Student: The target is an antitoxin, or possibly one domain of it, with this sequence: MYDKSLVFEILSQVENSIQITLKRFEVVDDVDYFTNTSIGMEKLDSICMQLIAIGESLKNIDKITNKELLEKYPQIDWKGAKGMRDIISHHYFDIDAKEIYDVCDTKLESLLETIKLIKQEL

The starting design is a 93-residue minibinder: SKEELIKALRKYLEKNGIDEEIIEFAISIVEQLEDILPIFAARPLGYMFVEAKEKGLDFKEAVKYAEKRLKESELVKELEELYELLREYLENQ

Where on the target does it sit?

Tutor: On a mostly helical surface. The target presents acidic E42 and D45, basic R24, K43 and R85, a hydrophobic patch around M49 and I52, and a loop carrying Y92, F93 and I95. The binder meets them mainly with helices 1, 3 and 5. All structures and outcomes here are computed, and none is measured.

Student: What happens when the binder gets L37→K and M48→Y, both in helix 3?

Tutor: The mutant ranks far higher and becomes the working design. Position 37 has no stable target contact before or after. M48 has none either, but Y48 lies against target E42 and hydrogen-bonds to it. Elsewhere, binder E4 engages target Y92, and binder D35 forms a salt bridge with target R85. The tyrosine's hydroxyl plausibly suits the carboxylate, but neither swap can be credited alone.

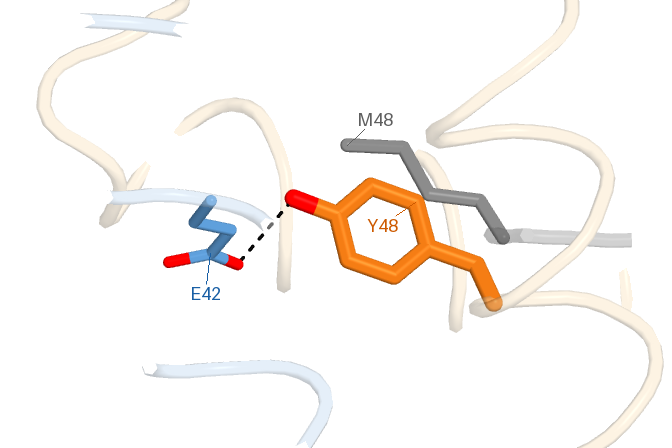
M48→Y beside target E42, with the old side chain gray, the new one orange and the target blue. Dashes in these pictures mark polar contacts in a single prediction; the text goes by what most predictions agree on, which may be fewer bonds.

Student: And R43→K, in the same helix?

Tutor: That is predicted to be severely damaging. Binder R43 forms a salt bridge with target D45, rests against F93 and I95, and hydrogen-bonds to the F93 backbone. With lysine, the binder cannot be placed reliably. Charge alone seems insufficient, perhaps because lysine lacks arginine's reach and broad, flat hydrogen-bonding group.

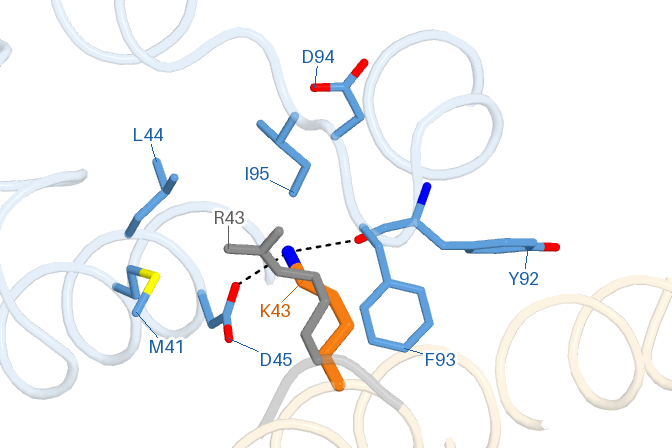
R43→K amid target residues including D45, F93 and I95.

Student: What about S28→K in helix 2?

Tutor: It comes out ahead in the prediction and joins the working design. Neither serine nor lysine touches the target consistently. Binder A8 gains a contact with target F93, but the contacts don't clearly explain the improvement.

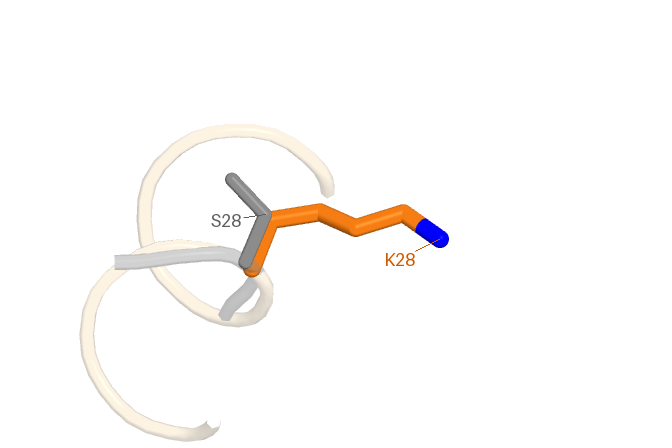
S28→K, with no target residue near enough to draw.

Student: How does E74→D in helix 5 fare?

Tutor: It is predicted to be advantageous and is carried forward. Aspartate keeps the salt bridges to target R24 and K43, while giving up a hydrogen bond to S46. Binder E78 now also pairs with target R24, and binder Y47 hydrogen-bonds to the backbone of target E42. The shorter acid may let its neighbors settle more favorably, although binder A8 and L75 lose some packing.

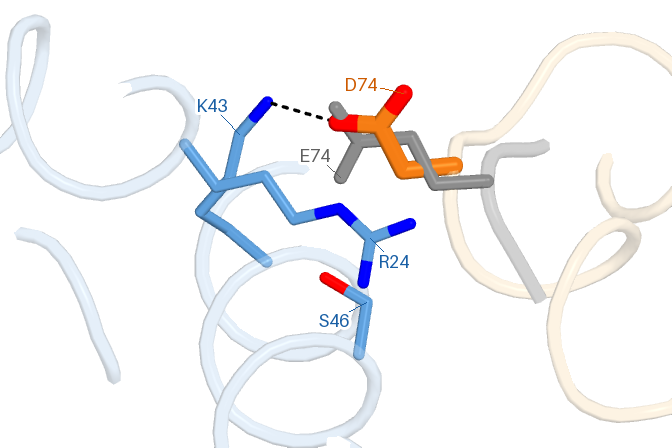
E74→D with target R24, K43 and S46.

Student: Suppose K77→E reverses a charge in that helix?

Tutor: The mutant ranks lower than the working design. K77 only grazes target R24, whereas E77 forms a salt bridge with it. Across the interface, however, binder F40 loses target I95, and binder A42 and R43 lose contacts with target F93. An attractive new charge pair may not repay changes elsewhere.

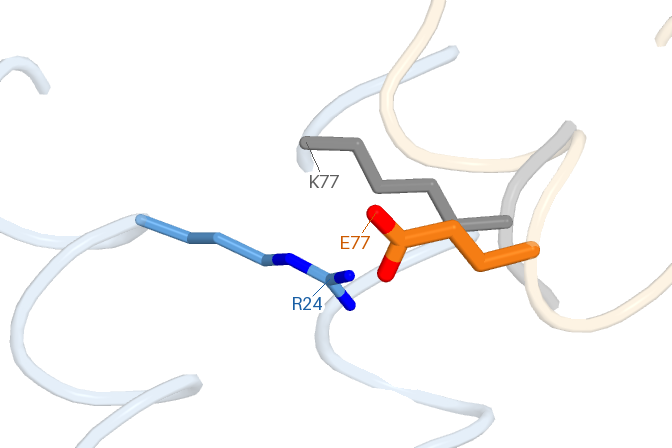
K77→E next to target R24.

Student: What does R69→Y in helix 4 do?

Tutor: It comes out behind in the prediction. Binder R69 hydrogen-bonds to target S38 and forms a salt bridge with E42, while tyrosine makes no lasting contact. This acidic edge of the site appears to prefer a long, positive side chain.

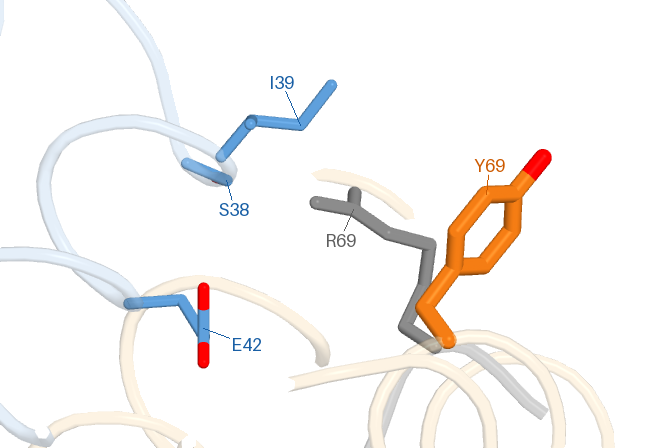
R69→Y with target S38, I39 and E42.

Student: Back at position 74, what about D74→P?

Tutor: It ranks far lower. Proline loses the salt bridges to target R24 and K43 and replaces them with nothing stable. Both acids make those bridges, so the missing charge is a likely cause, though proline may also constrain the helix backbone.

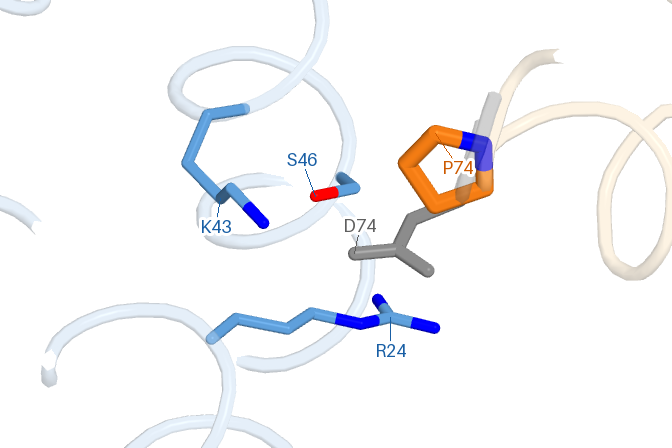
D74→P near target R24, K43 and S46.

Student: And A42→I in helix 3?

Tutor: The swap is predicted to be strongly damaging. Alanine touches target F93, and isoleucine reaches Y92 as well. But binder D35 loses its bridge to target R85, and binder I36 leaves target I52. The added bulk may shift the helix at the expense of those contacts.

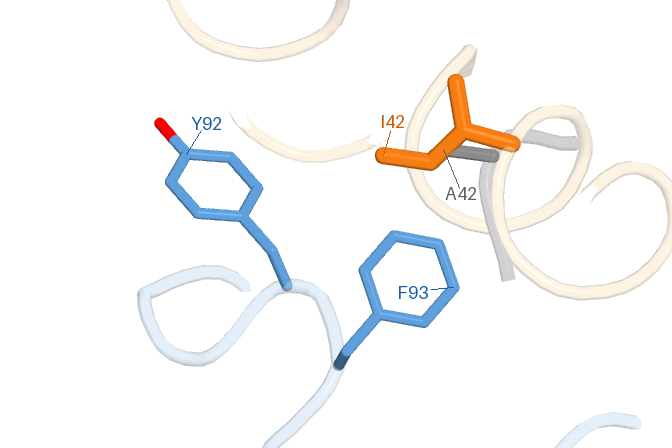
A42→I beside target Y92 and F93.

Student: What if E61→D in helix 4 comes with D74→E?

Tutor: The pair ranks lower. Position 61 has no steady contact either way. E74 keeps its salt bridges and regains the hydrogen bond to target S46, but binder E78 loses packing against target R24 and S46. This agrees with the earlier preference for aspartate at 74, although the effect of E61→D isn't isolated.

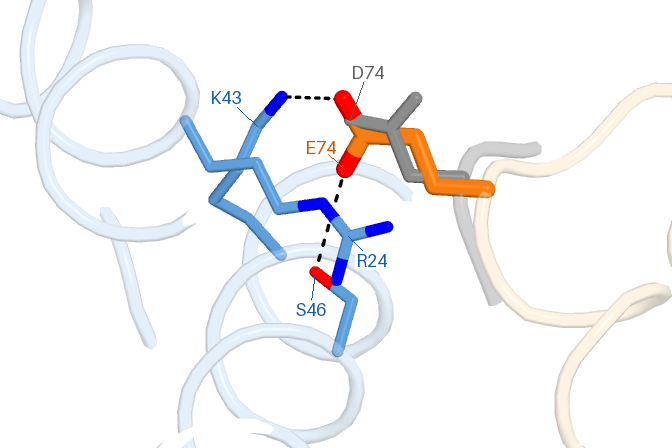
D74→E with target R24, K43 and S46.

Student: How about R69→H together with E78→Y in helix 5?

Tutor: That mutant comes out far behind in the prediction. Histidine merely brushes target E42, losing arginine's salt bridge and hydrogen bond. Y78 hydrogen-bonds to target R24 and Q50 but cannot reproduce glutamate's salt bridge with R24. Each swap removes a charge pair, so either could contribute.

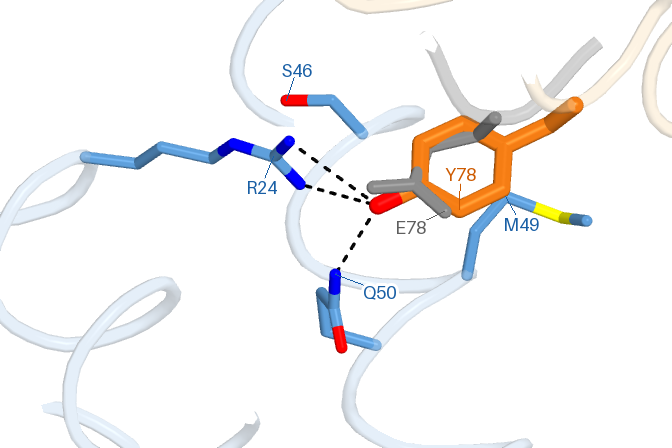
E78→Y among target R24, S46, M49 and Q50.

Student: What about D35→Q, in the loop before helix 3?

Tutor: It ranks much lower. Binder D35 pairs with target R85, whereas glutamine finds no steady partner. A neutral amide is apparently a poor substitute for a carboxylate opposite this arginine.

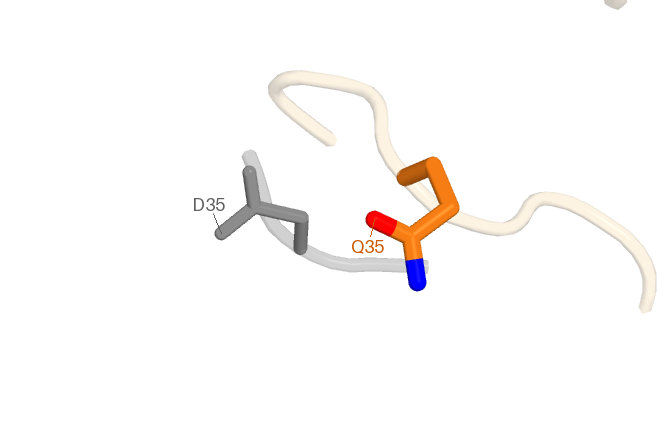
D35→Q with the old binder laid onto the new pose and no target residue near enough to draw.

Student: And Y47→A in helix 3?

Tutor: This is predicted to be highly damaging. Binder Y47 lies across target S38, M41 and E42, hydrogen-bonding to D45 and the E42 backbone. The alanine mutant has no trustworthy arrangement on the target, presumably because a methyl group supplies neither the ring's surface nor its hydroxyl.

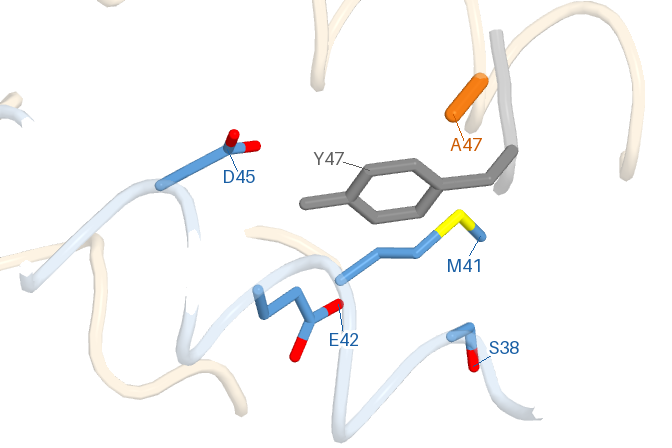
Y47→A with target S38, M41, E42 and D45.

Student: What happens with F40→Y in helix 3 plus E78→Y?

Tutor: Together they rank far lower. Binder F40 nestles among target D45, C48, M49, I52 and I95, while tyrosine retains only M49 and I52. Its hydroxyl may fit poorly in this largely hydrophobic spot. Y78 again lacks the bridge to target R24, and binder K77 now sits near that like charge. The blame can't be divided between the swaps.

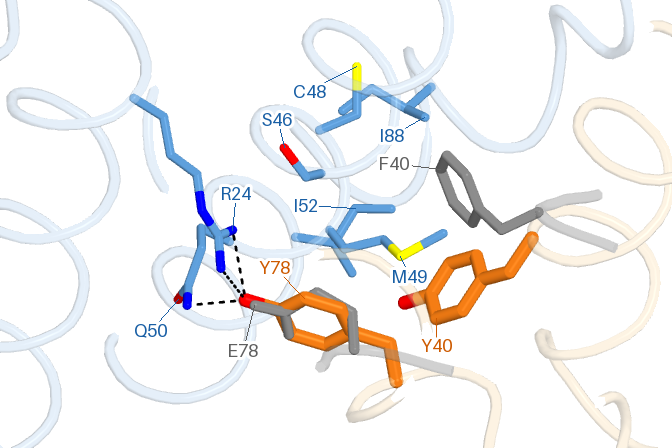
E78→Y and F40→Y with target residues including R24, M49, Q50 and I52.

Student: How does R43→K behave now that the working design includes K28 and D74?

Tutor: Again it comes out far behind in the prediction. The model finds no dependable placement, so there is nothing to compare with arginine's contacts to target D45, F93 and I95. The preference for arginine holds in both backgrounds.

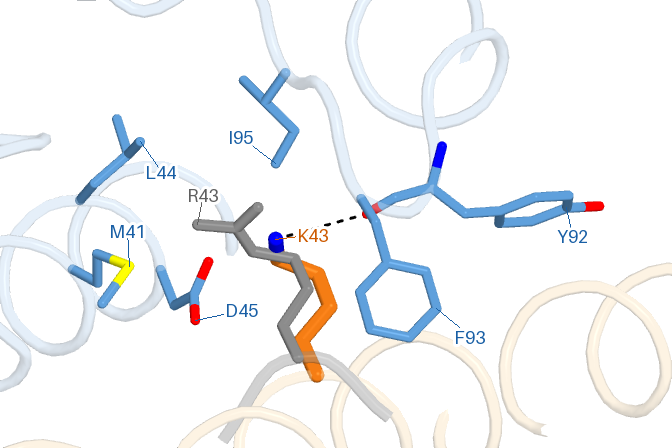
R43→K near target residues including D45, Y92, F93 and I95.

Student: What about I36→W in helix 3?

Tutor: The mutant ranks much lower. Tryptophan keeps isoleucine's contacts with target I52 and R85 and adds M49, yet binder E78 loses packing against target R24, S46 and Q50. Accommodating the large ring may disturb the fit of helix 5.

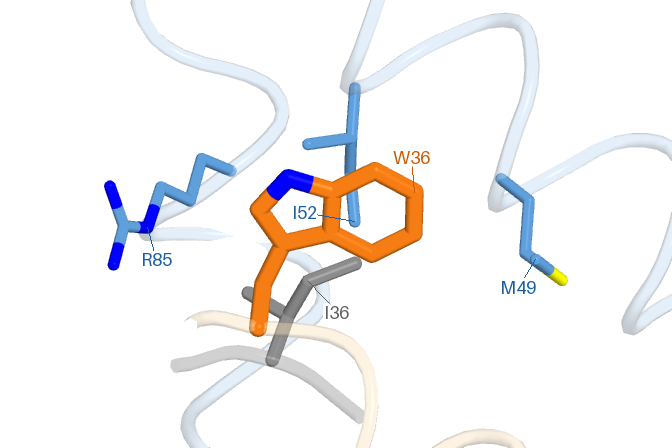
I36→W beside target M49, I52 and R85.

Student: And I39→Y, a turn along that helix?

Tutor: It is predicted to be very damaging. Isoleucine touches target S89 and Y92, but tyrosine keeps only Y92. Binder F40 and A42 also lose target I95 and F93, respectively, suggesting that the ring hinders a close approach to the target loop.

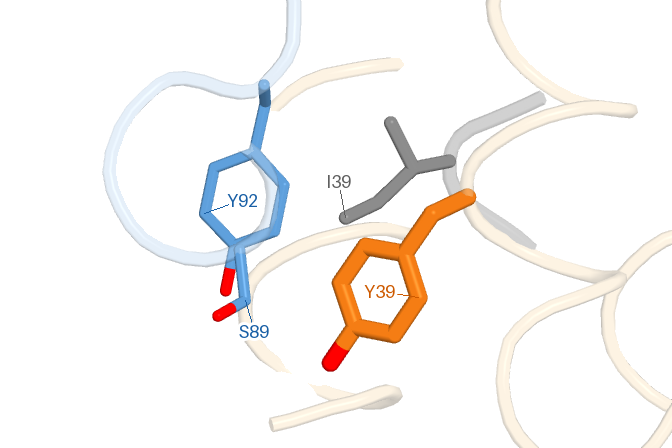
I39→Y with target S89 and Y92.

Student: Suppose S73→K, in the loop before helix 5, is combined with E78→L?

Tutor: The combination ranks far lower. Binder S73 sits against target E42, and binder E78 makes polar contacts with target R24 and Q50. Leucine cannot make those bonds, but the mutant's placement is too uncertain to show new contacts, and neither swap can be singled out.

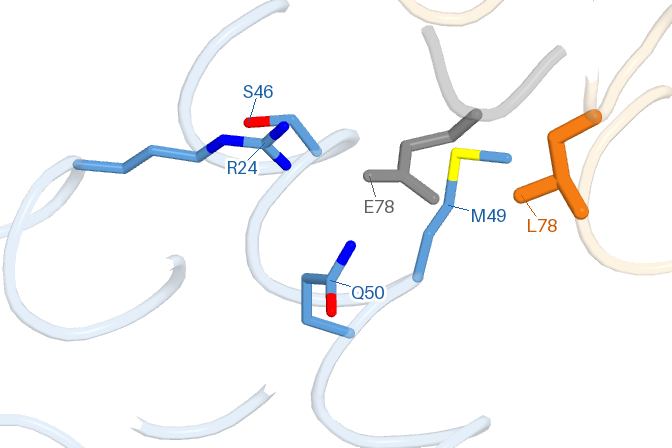
E78→L among target R24, S46, M49 and Q50.

Student: What about F40→L with E78→D?

Tutor: They come out far behind in the prediction. Each new side chain retains only target M49. L40 loses the rest of phenylalanine's surroundings, and D78 loses the bonds to target R24 and Q50. Both may be too short despite their similar chemistry, though their separate effects are unknown.

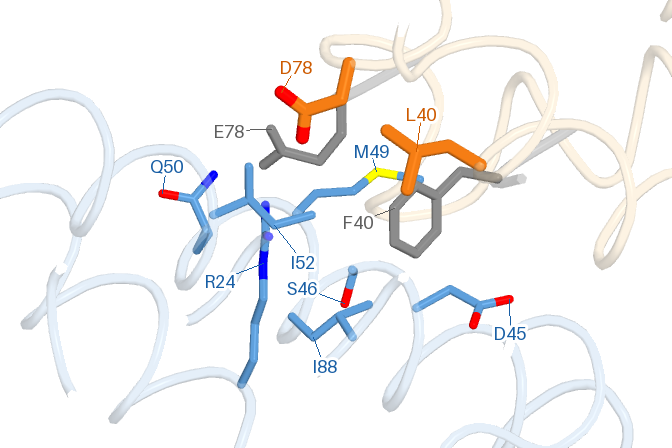
F40→L and E78→D with target residues including R24, M49, Q50 and I52.

Student: Which design is best overall?

Tutor: The one carrying S28→K, L37→K, M48→Y and E74→D, which ranks far above the start and has a confidently predicted interface. Its sequence is: SKEELIKALRKYLEKNGIDEEIIEFAIKIVEQLEDIKPIFAARPLGYYFVEAKEKGLDFKEAVKYAEKRLKESDLVKELEELYELLREYLENQ

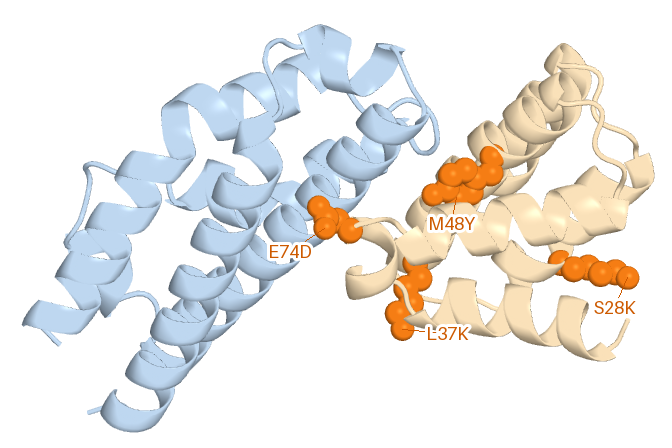
The final complex, with the target pale blue, the binder pale orange and side chains that differ from the start as orange spheres.

Student: So what does this target want from a binder?

Tutor: The predictions favor a closely fitting helix 3. Binder R43 and Y47 combine packing with polar bonds to target D45. Binder I36, I39 and A42 suit their places better than the bulkier replacements tried, and F40 fills the hydrophobic patch. On helix 1, L5, L9 and Y12 cover the target's Y92 and F93, although no swap probes them.

Around that core, the predictions favor complementary charges: binder D35 opposite target R85, binder R69 opposite target E42, and aspartate at 74 opposite target R24 and K43. Binder E78 also reaches target R24, and binder Y48 bonds to target E42, but the evidence for these two and for F40 comes only from paired swaps.

They disfavor neutralizing those charge pairs, trimming Y47, substituting lysine for R43, or crowding positions 36, 39 and 42. A swap that adds a local contact can still rank lower, so judge it by the whole interface.